Sequence variants of a minibinder against Escherichia coli AlkB

Target, the Fe2OG dioxygenase domain of the alpha-ketoglutarate-dependent dioxygenase AlkB: QPDACLINRYAPGAKLSLHQDKDEPDLRAPIVSVSLGLPAIFQFGGLKRNDPLKRLLLEHGDVVVWGGESRLFYHGIQPLKAGFHPLTIDCRYNLTFRQAG

Starting binder, 94 residues: MRSRRAEAEYEIVRYGGNRVVRLDDDFDDLPSETFREMVEAVAYMWSLDEEALELARSGRIRLVVARFLESRGYDARIIQLDGDDSFYVPFERR

Predicted starting complex, target first:
Amino acid sequence: QPDACLINRYAPGAKLSLHQDKDEPDLRAPIVSVSLGLPAIFQFGGLKRNDPLKRLLLEHGDVVVWGGESRLFYHGIQPLKAGFHPLTIDCRYNLTFRQAG
Amino acid sequence: MRSRRAEAEYEIVRYGGNRVVRLDDDFDDLPSETFREMVEAVAYMWSLDEEALELARSGRIRLVVARFLESRGYDARIIQLDGDDSFYVPFERR
């Protein structure tokens, strides 16, 4: 049962370096990530930092779910390209729902 | 004989009009109610009334998220993590 939402805002040029979401007490619980606003290039690999990366353009309204083996994949966001979106004007938000407790 | 698809894969499906990317996992274990509510959060963002739209356009998405959670029967709190760029919203069923 998810019990928290993390909200991150990306301005033009903002990025998220490759990392794992591994600080939660129960890693069997999946993560649900919602994209709002400007599109961003999402990159993900595998369980090792140097695993080959796949890239996917996430657009407003896209949802990404990490679960099972993928729950611990390294992932990140490439620097955001400037643009306009009618809801967010000039940025992207990521809403990440998870079981934190 | 090993499958050529031994590496991590993803699947794209449509759910409630939203594009959902599933990263190489079986979501059958995720309660459908929980999954539905998270996708409905996205649908809520598309159907904002005038007041909620103003909050979103003024950079106060955290208030839209809390408003959505409260409309679904949760008590939500907003904790600022990093200026106006990161917020944590713990919630629990009312």
């Amino acid at each position: 049962q998810p019990d928290a939402c993390l909200i991150n805002r990306y301005a033009p040029g903002a990025k998220l370096s490759l990392h794992q979401d591994k600080d939660e007490p129960d890693l069997r619980a999946p993560i649900v990530s919602v994209s709002l606003g400007l599109p961003a290039i999402f990159q993900f690999g595998g369980l090792k930092r140097n695993d080959p990366l796949k890239r996917l353009l996430l657009e407003h309204g896209d949802v990404v779910v990490w679960g099972g083996e993928s729950r611990l994949f390294y992932h990140g966001i490439q620097p955001l390209k400037a643009g306009f979106h009618p809801l967010t004007i000039d940025c992207r938000y990521n809403l990440t729902f998870r079981q934190a407790g | 004989m090993r499958s050529r698809r031994a590496e991590a894969e993803y699947e794209i499906v449509r759910y409630g009009g939203n594009r959902v990317v599933r990263l190489d996992d079986d979501f059958d274990d995720l309660p459908s109610e929980t999954f539905r509510e998270m996708v409905e959060a996205v649908a809520y963002m598309w159907s904002l009334d005038e007041e909620a739209l103003e909050l979103a356009r003024s950079g106060r998405i955290r208030l839209v998220v809390a408003r959505f959670l409260e409309s679904r029967g949760y008590d939500a709190r907003i904790i600022q993590l990093d200026g106006d760029d990161s917020f944590y919203v713990p919630f629990e069923r009312r």

The site spans two exposed strand edges and the largely nonpolar surface between them. Binder strand 3 pairs with the backbone of target Val63 and Val65, while binder strand 5 runs along target Asp3 to Arg9. Three binder helices cover target side chains including Val32, Val34, Leu36, Leu87, Tyr93 and Phe97.

All structures and effects on binding described here are computed predictions, not laboratory measurements. Each variant is made from and compared with the incumbent, the best design up to that point. Residues belong to the binder unless identified as the target's.

1. In the V20F+V42N+I61Y variant, predicted recognition of the target is poorer. Phe20 keeps the contact with target Val63, and Tyr61 extends from target Tyr93 to Leu36 and Leu87. In helix 1, Asn42 gives up target Val34 and hydrogen-bonds to the backbone of target Gly61. An amide in this nonpolar patch may be costly, as may the added rings. The starting design remains the incumbent.

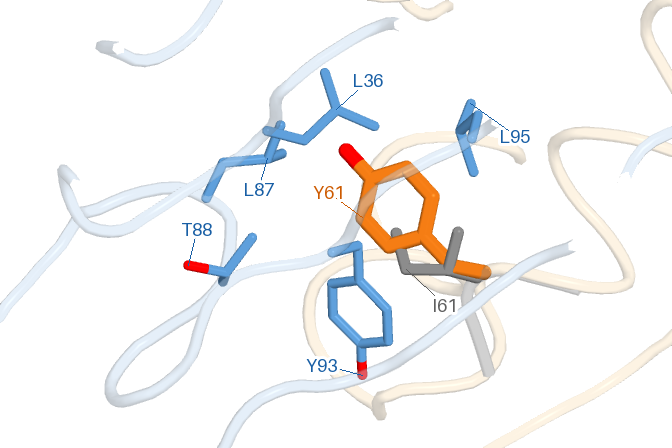
I61Y, with the old side chain in gray, the new one in orange, and target residues including Leu36, Leu87 and Tyr93 in blue. Dashes in these pictures mark polar contacts in a single prediction; some don't hold up in repeat predictions, and the text doesn't count them.

2. With E37I+A56V+S86R+Y88L, the incumbent is predicted to be slightly outperformed as a binder. Glu37 in helix 1 has no stable partner, whereas Ile37 meets target Pro2 and Phe97, plausibly a better match for that nonpolar surface. Leu88 trades target Ala4 for Leu6, Val56 stays against target Leu87, and Arg86 preserves the hydrogen bond to target Asn8. All four changes are carried forward.

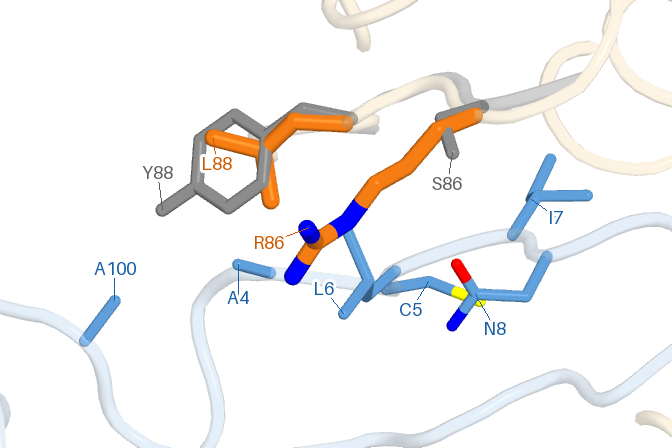
Y88L and S86R beside the target strand from Ala4 to Asn8.

3. D24L+D25Q+L53V+V65I leaves the modelled hold on the target about as it is. Leu24 removes a loop charge close to target Glu69 and touches target Phe73, while Gln25 gains a hydrogen bond to the backbone of target Gly68. Val53 engages target Leu87 more fully, and Ile65 keeps the valine's partners. These apparent gains may be offset by Tyr10 leaving target Lys54 and Leu56. The incumbent stays.

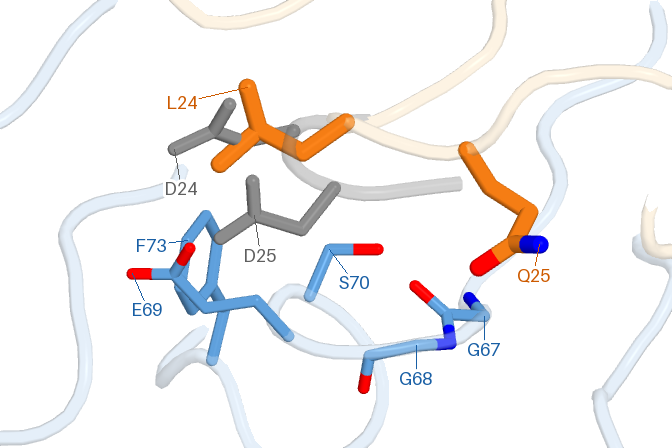
D24L and D25Q near target Gly67, Gly68, Glu69 and Phe73.

4. In the Y10A+L23D+D24L+W46R variant, predicted recognition is essentially intact. Leu23 lies among target Phe42, Phe44, Val64 and Trp66, and the charged Asp23 abandons this hydrophobic cluster. Ala10 retains target Phe44 but loses target Lys54 and Leu56, and neither Leu24 nor Arg46 has a lasting partner. The binder shifts and Arg5 forms a salt bridge with target Glu69, though the contacts do not fully explain why the losses are tolerated. The variant is not adopted.

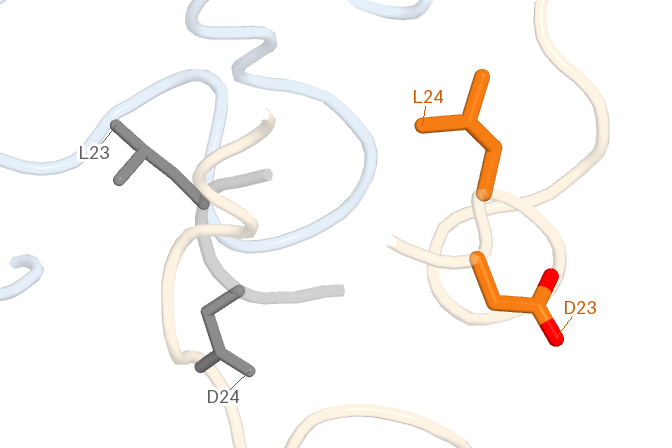
L23D and D24L, with the old binder overlaid on the new pose and no target residue near enough to draw.

5. Against R19F+I37V+F87M, the incumbent is predicted to be by far the better binder, and it is retained. Arg19 in strand 3 forms a salt bridge with target Asp62 and a hydrogen bond to the backbone of target Leu57. Phenylalanine can supply neither, and its backbone pairing slips from target Val63 to Val65 as the binder moves. Val37 loses target Pro2 and Phe97, while Met87 adds side-chain contact with target Ile7. The arginine may help set the strand's register.

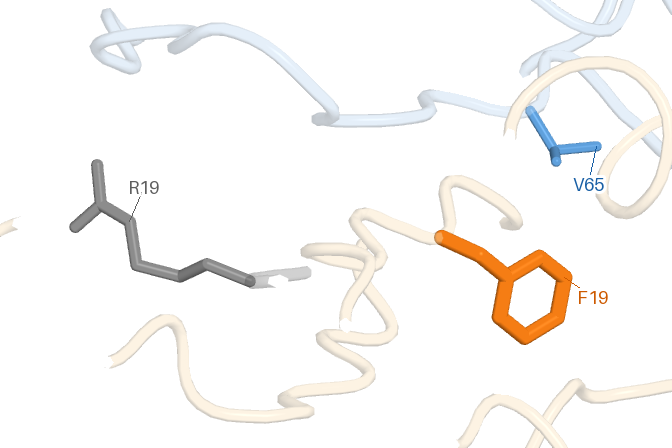
R19F beside target Val65, with the old binder overlaid on the new pose.

6. D24H+R62F+D85Y+V89W leaves the predicted hold much looser. His24 and Phe62 only graze the target. In strand 5, Tyr85 rests against target Arg9 without the aspartate's salt bridge or backbone pairing, and Trp89 pairs with target Ala4 instead of Cys5. Disturbing this strand at two points is a likely cause, and the changes are dropped.

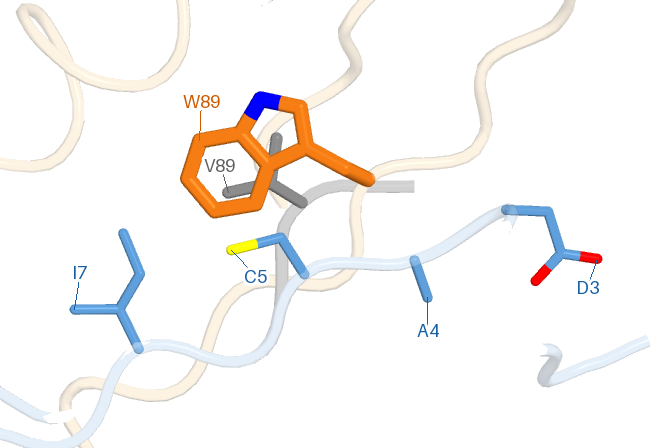
V89W with target Asp3, Ala4, Cys5 and Ile7.

7. In the W46L+G59Y+I61W+V89F variant, computed recognition is far poorer. Leu46 loses most of the tryptophan's contact with target His60 and Gly61. The new aromatic residues all add contacts: Tyr59 with target Arg9 and Asp90, Trp61 with target Leu36, Leu87 and Thr88, and Phe89 with target Cys5. Their bulk may hinder seating elsewhere, since Thr34 parts from target Pro2. The incumbent stands.

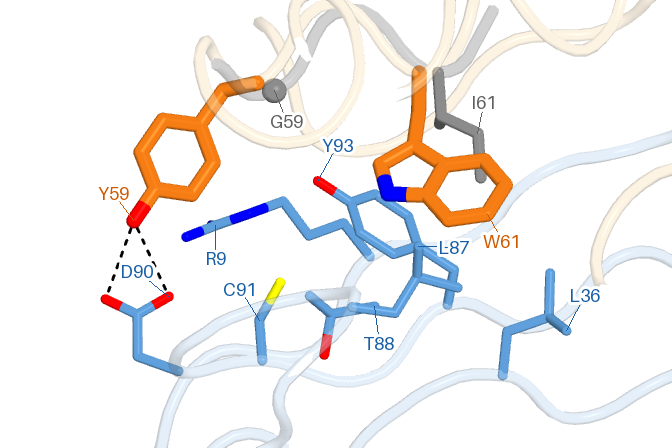
I61W and G59Y among target Arg9, Leu36, Leu87, Asp90 and Tyr93.

8. With T34V+F87Y+V89I, the incumbent is roughly matched in predicted binding and stays in place. Val34 keeps target Pro2 but loses target Val32 and Phe97. Tyr87 and Ile89 maintain the backbone bonds to target Ile7 and Cys5, respectively. Isoleucine is beta-branched like valine, which probably suits this strand position.

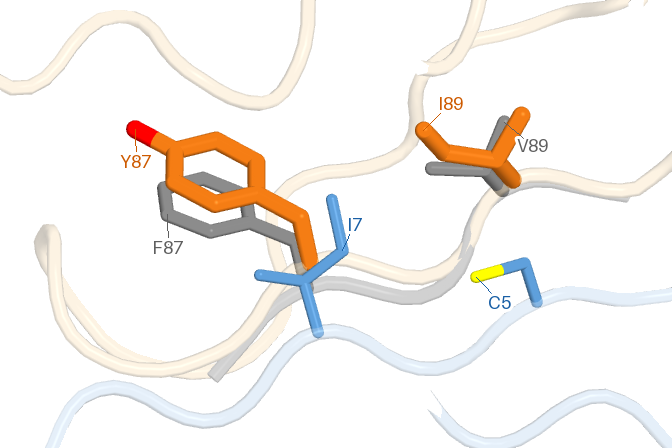
V89I and F87Y opposite target Cys5 and Ile7.

9. E9D+I61M+V89I leaves the expected hold much the same. Asp9 still meets target Lys54, and Ile89 again preserves the strand pairing. Met61 in helix 3 reaches target Ile7 and Leu36 as well as Tyr93, suggesting that a flexible chain fits here more readily than a large ring. None of the changes is kept.

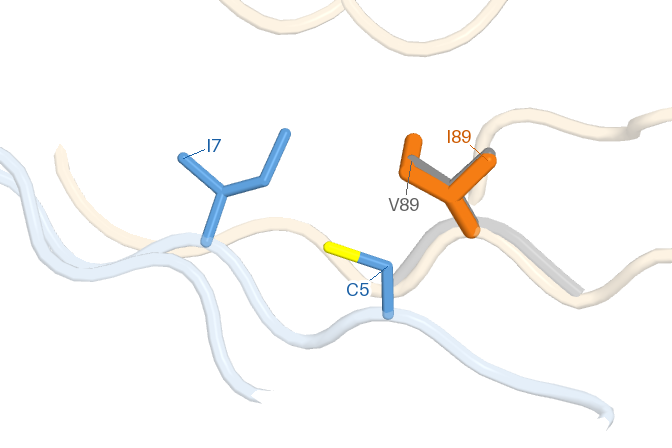
V89I next to target Cys5 and Ile7.

10. In the A8L+W46R+F87H variant, predicted recognition is better. Loop position 8 has no persistent contact before or after, Arg46 gives up target His60 and Gly61, and His87 keeps the backbone bond to target Ile7. Met38 gains target Ser33 and Val34, but the contacts offer no clear explanation, and no single change can be credited. This variant becomes the incumbent.

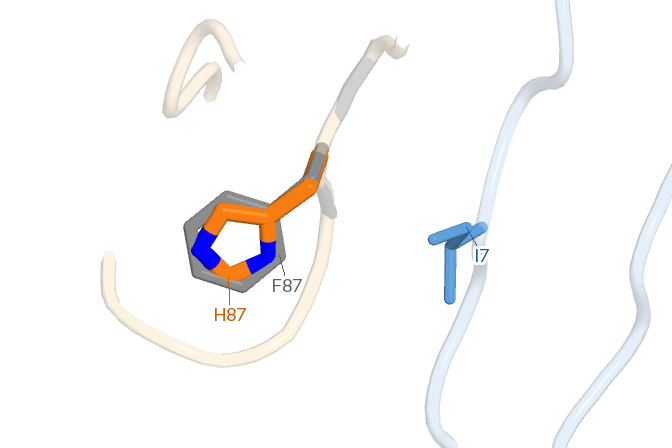
F87H alongside target Ile7.

11. Against V42Y+L88W+V89R, the incumbent is expected to be much the better binder. Arg89 loses both the backbone bond to target Cys5 and the nonpolar contact with target Ile7, and Trp88 moves from target Leu6 to Leu16. Tyr42 spreads beyond target Val34 to Leu36, His60 and Gly61. The binder shifts, plausibly because charge and bulk unseat strand 5, and the variant is discarded.

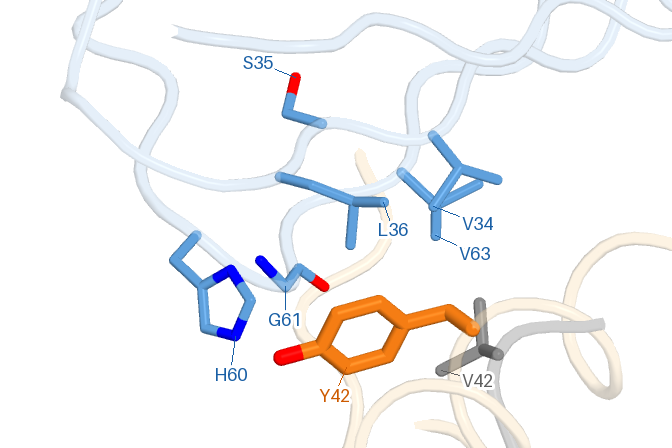
V42Y among target Val34, Leu36, His60 and Gly61.

12. E9D+R19F+D85T+F91T makes the predicted hold far looser. The binder cannot be placed reliably, so only the former contacts are informative. Glu9 is marginal, but Arg19 and Asp85 form salt bridges to target Asp62 and Arg9, and Phe91 covers target Pro2, Asp3, Ala4 and Phe97. Both paired strands probably suffer at once. The incumbent is unchanged.

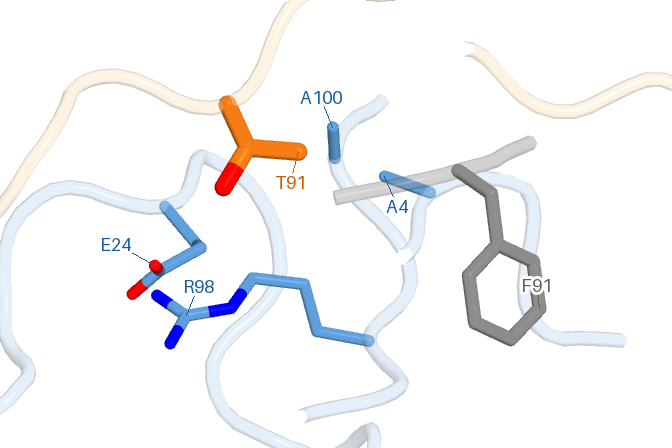
F91T with target Ala4, Glu24, Arg98 and Ala100, the old binder overlaid on the new pose.

13. In the R57M variant, predicted recognition is far poorer. Arg57 in helix 2 hydrogen-bonds to the backbone of target Pro86 and lies against target Ile89. With methionine, no dependable binding arrangement emerges. Methionine offers a long nonpolar chain but no side-chain hydrogen-bond donor, so this isolated change points to a need for the arginine's polar end. Arg57 is retained.

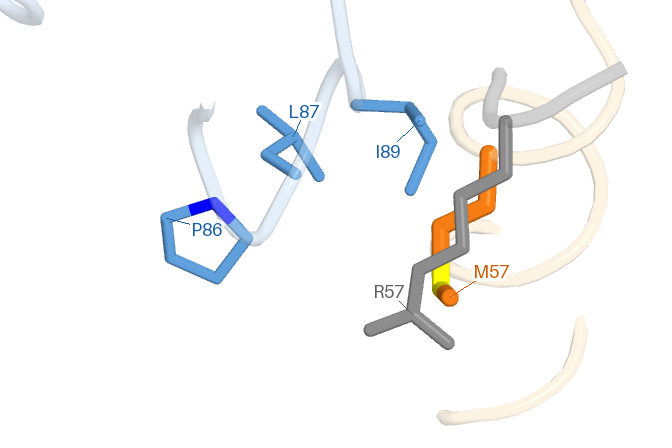
R57M near target Pro86, Leu87 and Ile89.

14. With M38A, the incumbent is outperformed in modelled binding. Met38 in helix 1 touches target Val32, Ser33, Val34, Val63 and Phe97, of which alanine keeps only Val32 and Phe97. Nearby Phe35 now reaches target Val63. The smaller side chain may let the helix settle more comfortably on the target sheet despite making less contact itself. M38A is carried forward.

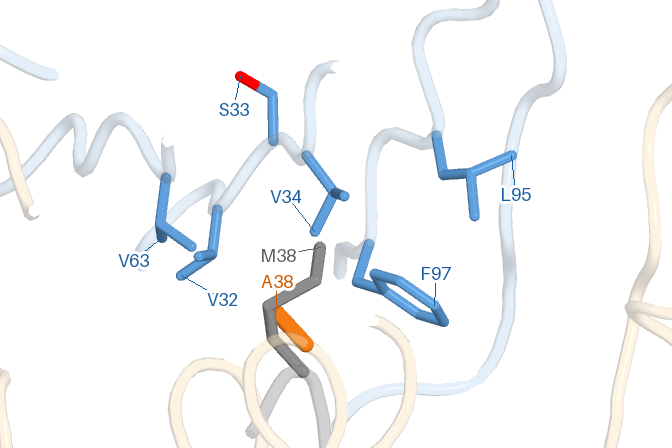
M38A facing target Val32, Val34, Val63 and Phe97.

15. V20L+F27T+V56F leaves the computed hold looser. Leu20 makes fuller contact with target Val63, while Thr27 exchanges the ring's contacts with target Pro30, Gly67 and Gly68 for target Val65. Phe56 extends past target Leu87 to Thr88 and Tyr93, and Tyr10 loses its partners. Either the missing loop ring or crowding by the larger residues could be responsible. The incumbent stays.

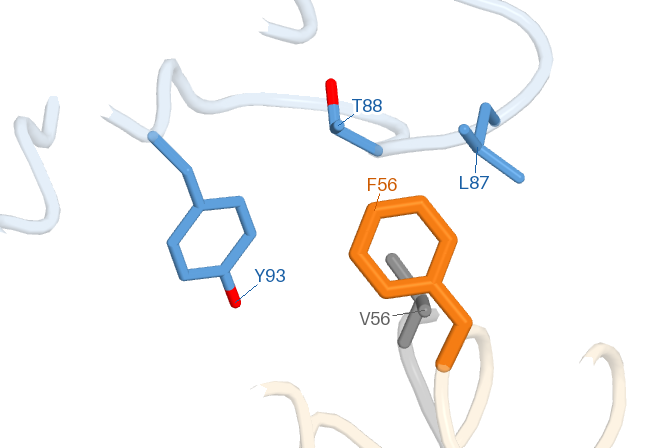
V56F against target Leu87, Thr88 and Tyr93.

16. In the R19E+L23V+V56L+P90V variant, predicted recognition is poorer. Glu19 keeps its backbone pairing but puts a negative charge beside target Asp62, likely turning attraction into repulsion. Val23 leaves the hydrophobic cluster for target Ser70 and Phe73, Leu56 adds target Thr88, and position 90 remains peripheral. The changes are not kept.

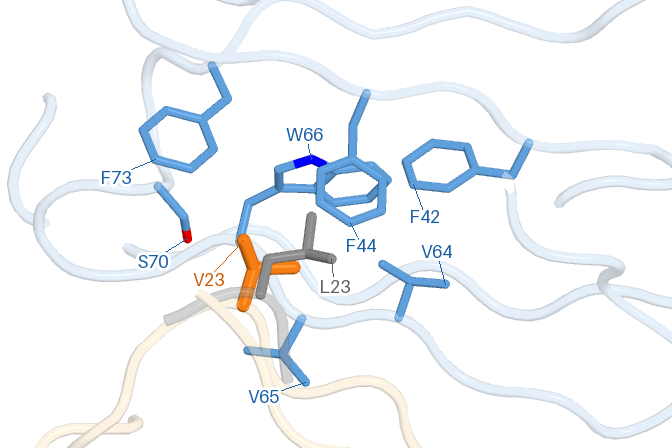
L23V with target Phe42, Phe44, Trp66, Ser70 and Phe73.

17. Against L8I+R19S+E70T+V89I, the incumbent remains the far better predicted binder. The variant's placement is too uncertain to assign contacts. In the incumbent, Leu8 now lies against target Phe44, Lys54 and Phe73, while Glu70 has no regular partner. Since Ile89 is tolerated in other variants, loss of the Arg19 salt bridge is a likelier cause, although the other changes may contribute.

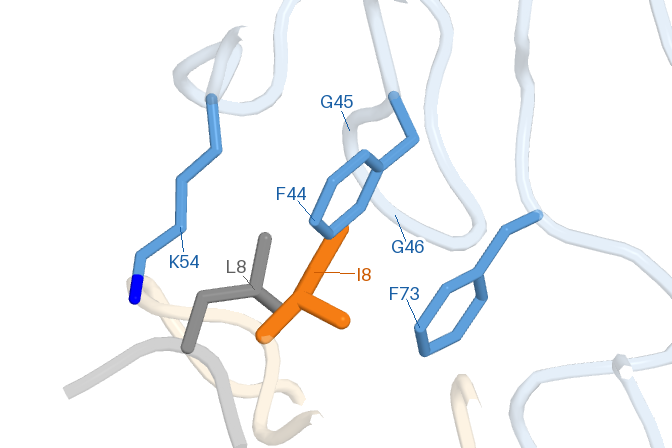
L8I near target Phe44, Lys54 and Phe73.

18. R86Q+H87F+V89I leaves the modelled hold about where it is. Gln86 keeps the hydrogen bond to target Asn8 and adds target Leu6, while Phe87 and Ile89 preserve the pairing with target Ile7 and Cys5. Position 87 acts mainly through its backbone, which may explain why different rings are accepted. The incumbent is retained.

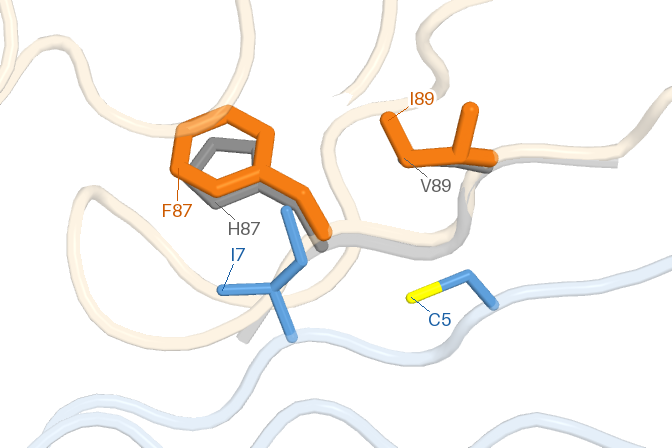
V89I and H87F across from target Cys5 and Ile7.

19. In the T34L+M45F+R86Q variant, predicted recognition is about the same. In helix 1, Leu34 trades target Val32 for Pro30 and Arg98, and Phe45 reaches target Leu87 in addition to Leu36. Gln86 again bonds to target Asn8. These helix positions appear to have room for larger nonpolar groups, but the variant brings no net benefit and is not adopted.

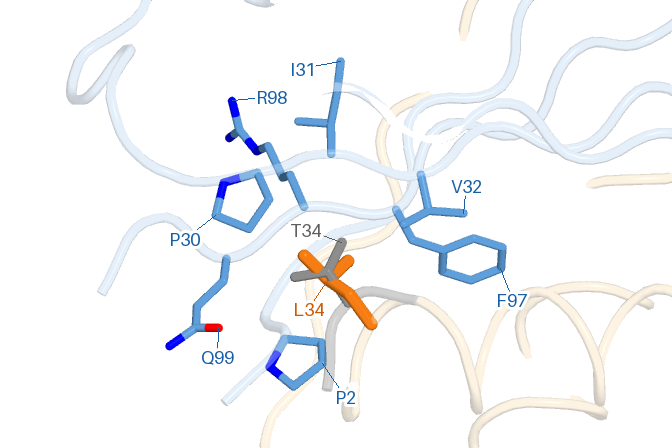
T34L among target Pro2, Pro30, Val32, Phe97 and Arg98.

The best design overall carries A8L+E37I+M38A+W46R+A56V+S86R+F87H+Y88L, from variants 2, 10 and 14. It is predicted to bind far better than the starting design, and its interface is modelled with confidence.

Final binder: MRSRRAELEYEIVRYGGNRVVRLDDDFDDLPSETFRIAVEAVAYMRSLDEEALELVRSGRIRLVVARFLESRGYDARIIQLDGDDRHLVPFERR

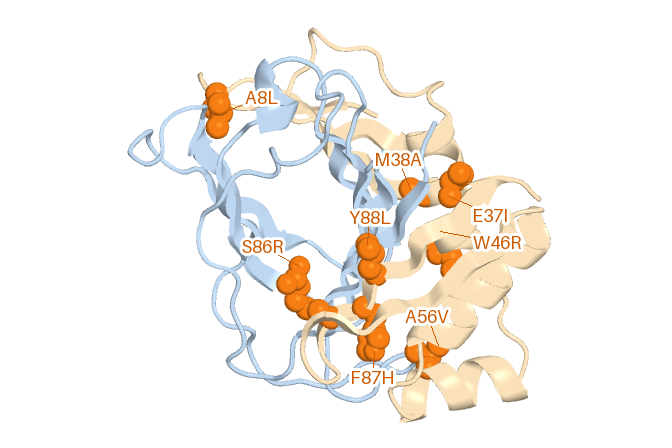
The final complex, with the target in pale blue, the binder in pale orange and side chains that differ from the start as orange spheres.

The predictions favor a binder that pairs with both target strand edges and keeps its polar anchors. The clearest anchor is Arg57, which bonds to the backbone of target Pro86. Arg19 opposite target Asp62 and Asp85 opposite target Arg9 also appear important: every variant replacing either fares worse, though always with other changes present.

Across the nonpolar surface, the predictions favor modest side chains. Alanine is preferred to methionine at position 38. Evidence from combined changes supports isoleucine at 37, valine at 42 and 56, isoleucine or methionine at 61, and valine or isoleucine at 89. Leu23 and Phe91 cover hydrophobic patches beside the paired strands, although neither is shown to be indispensable. Positions 34, 45, 86 and 87 accept some variety.

The predictions disfavor variants with an acid beside target Asp62, a charge at position 89, larger residues at 20 or 56, or aromatic rings at 42, 61 or 89. Added contact alone is a poor guide here, since several bulkier variants touch new target residues yet are predicted to bind less well.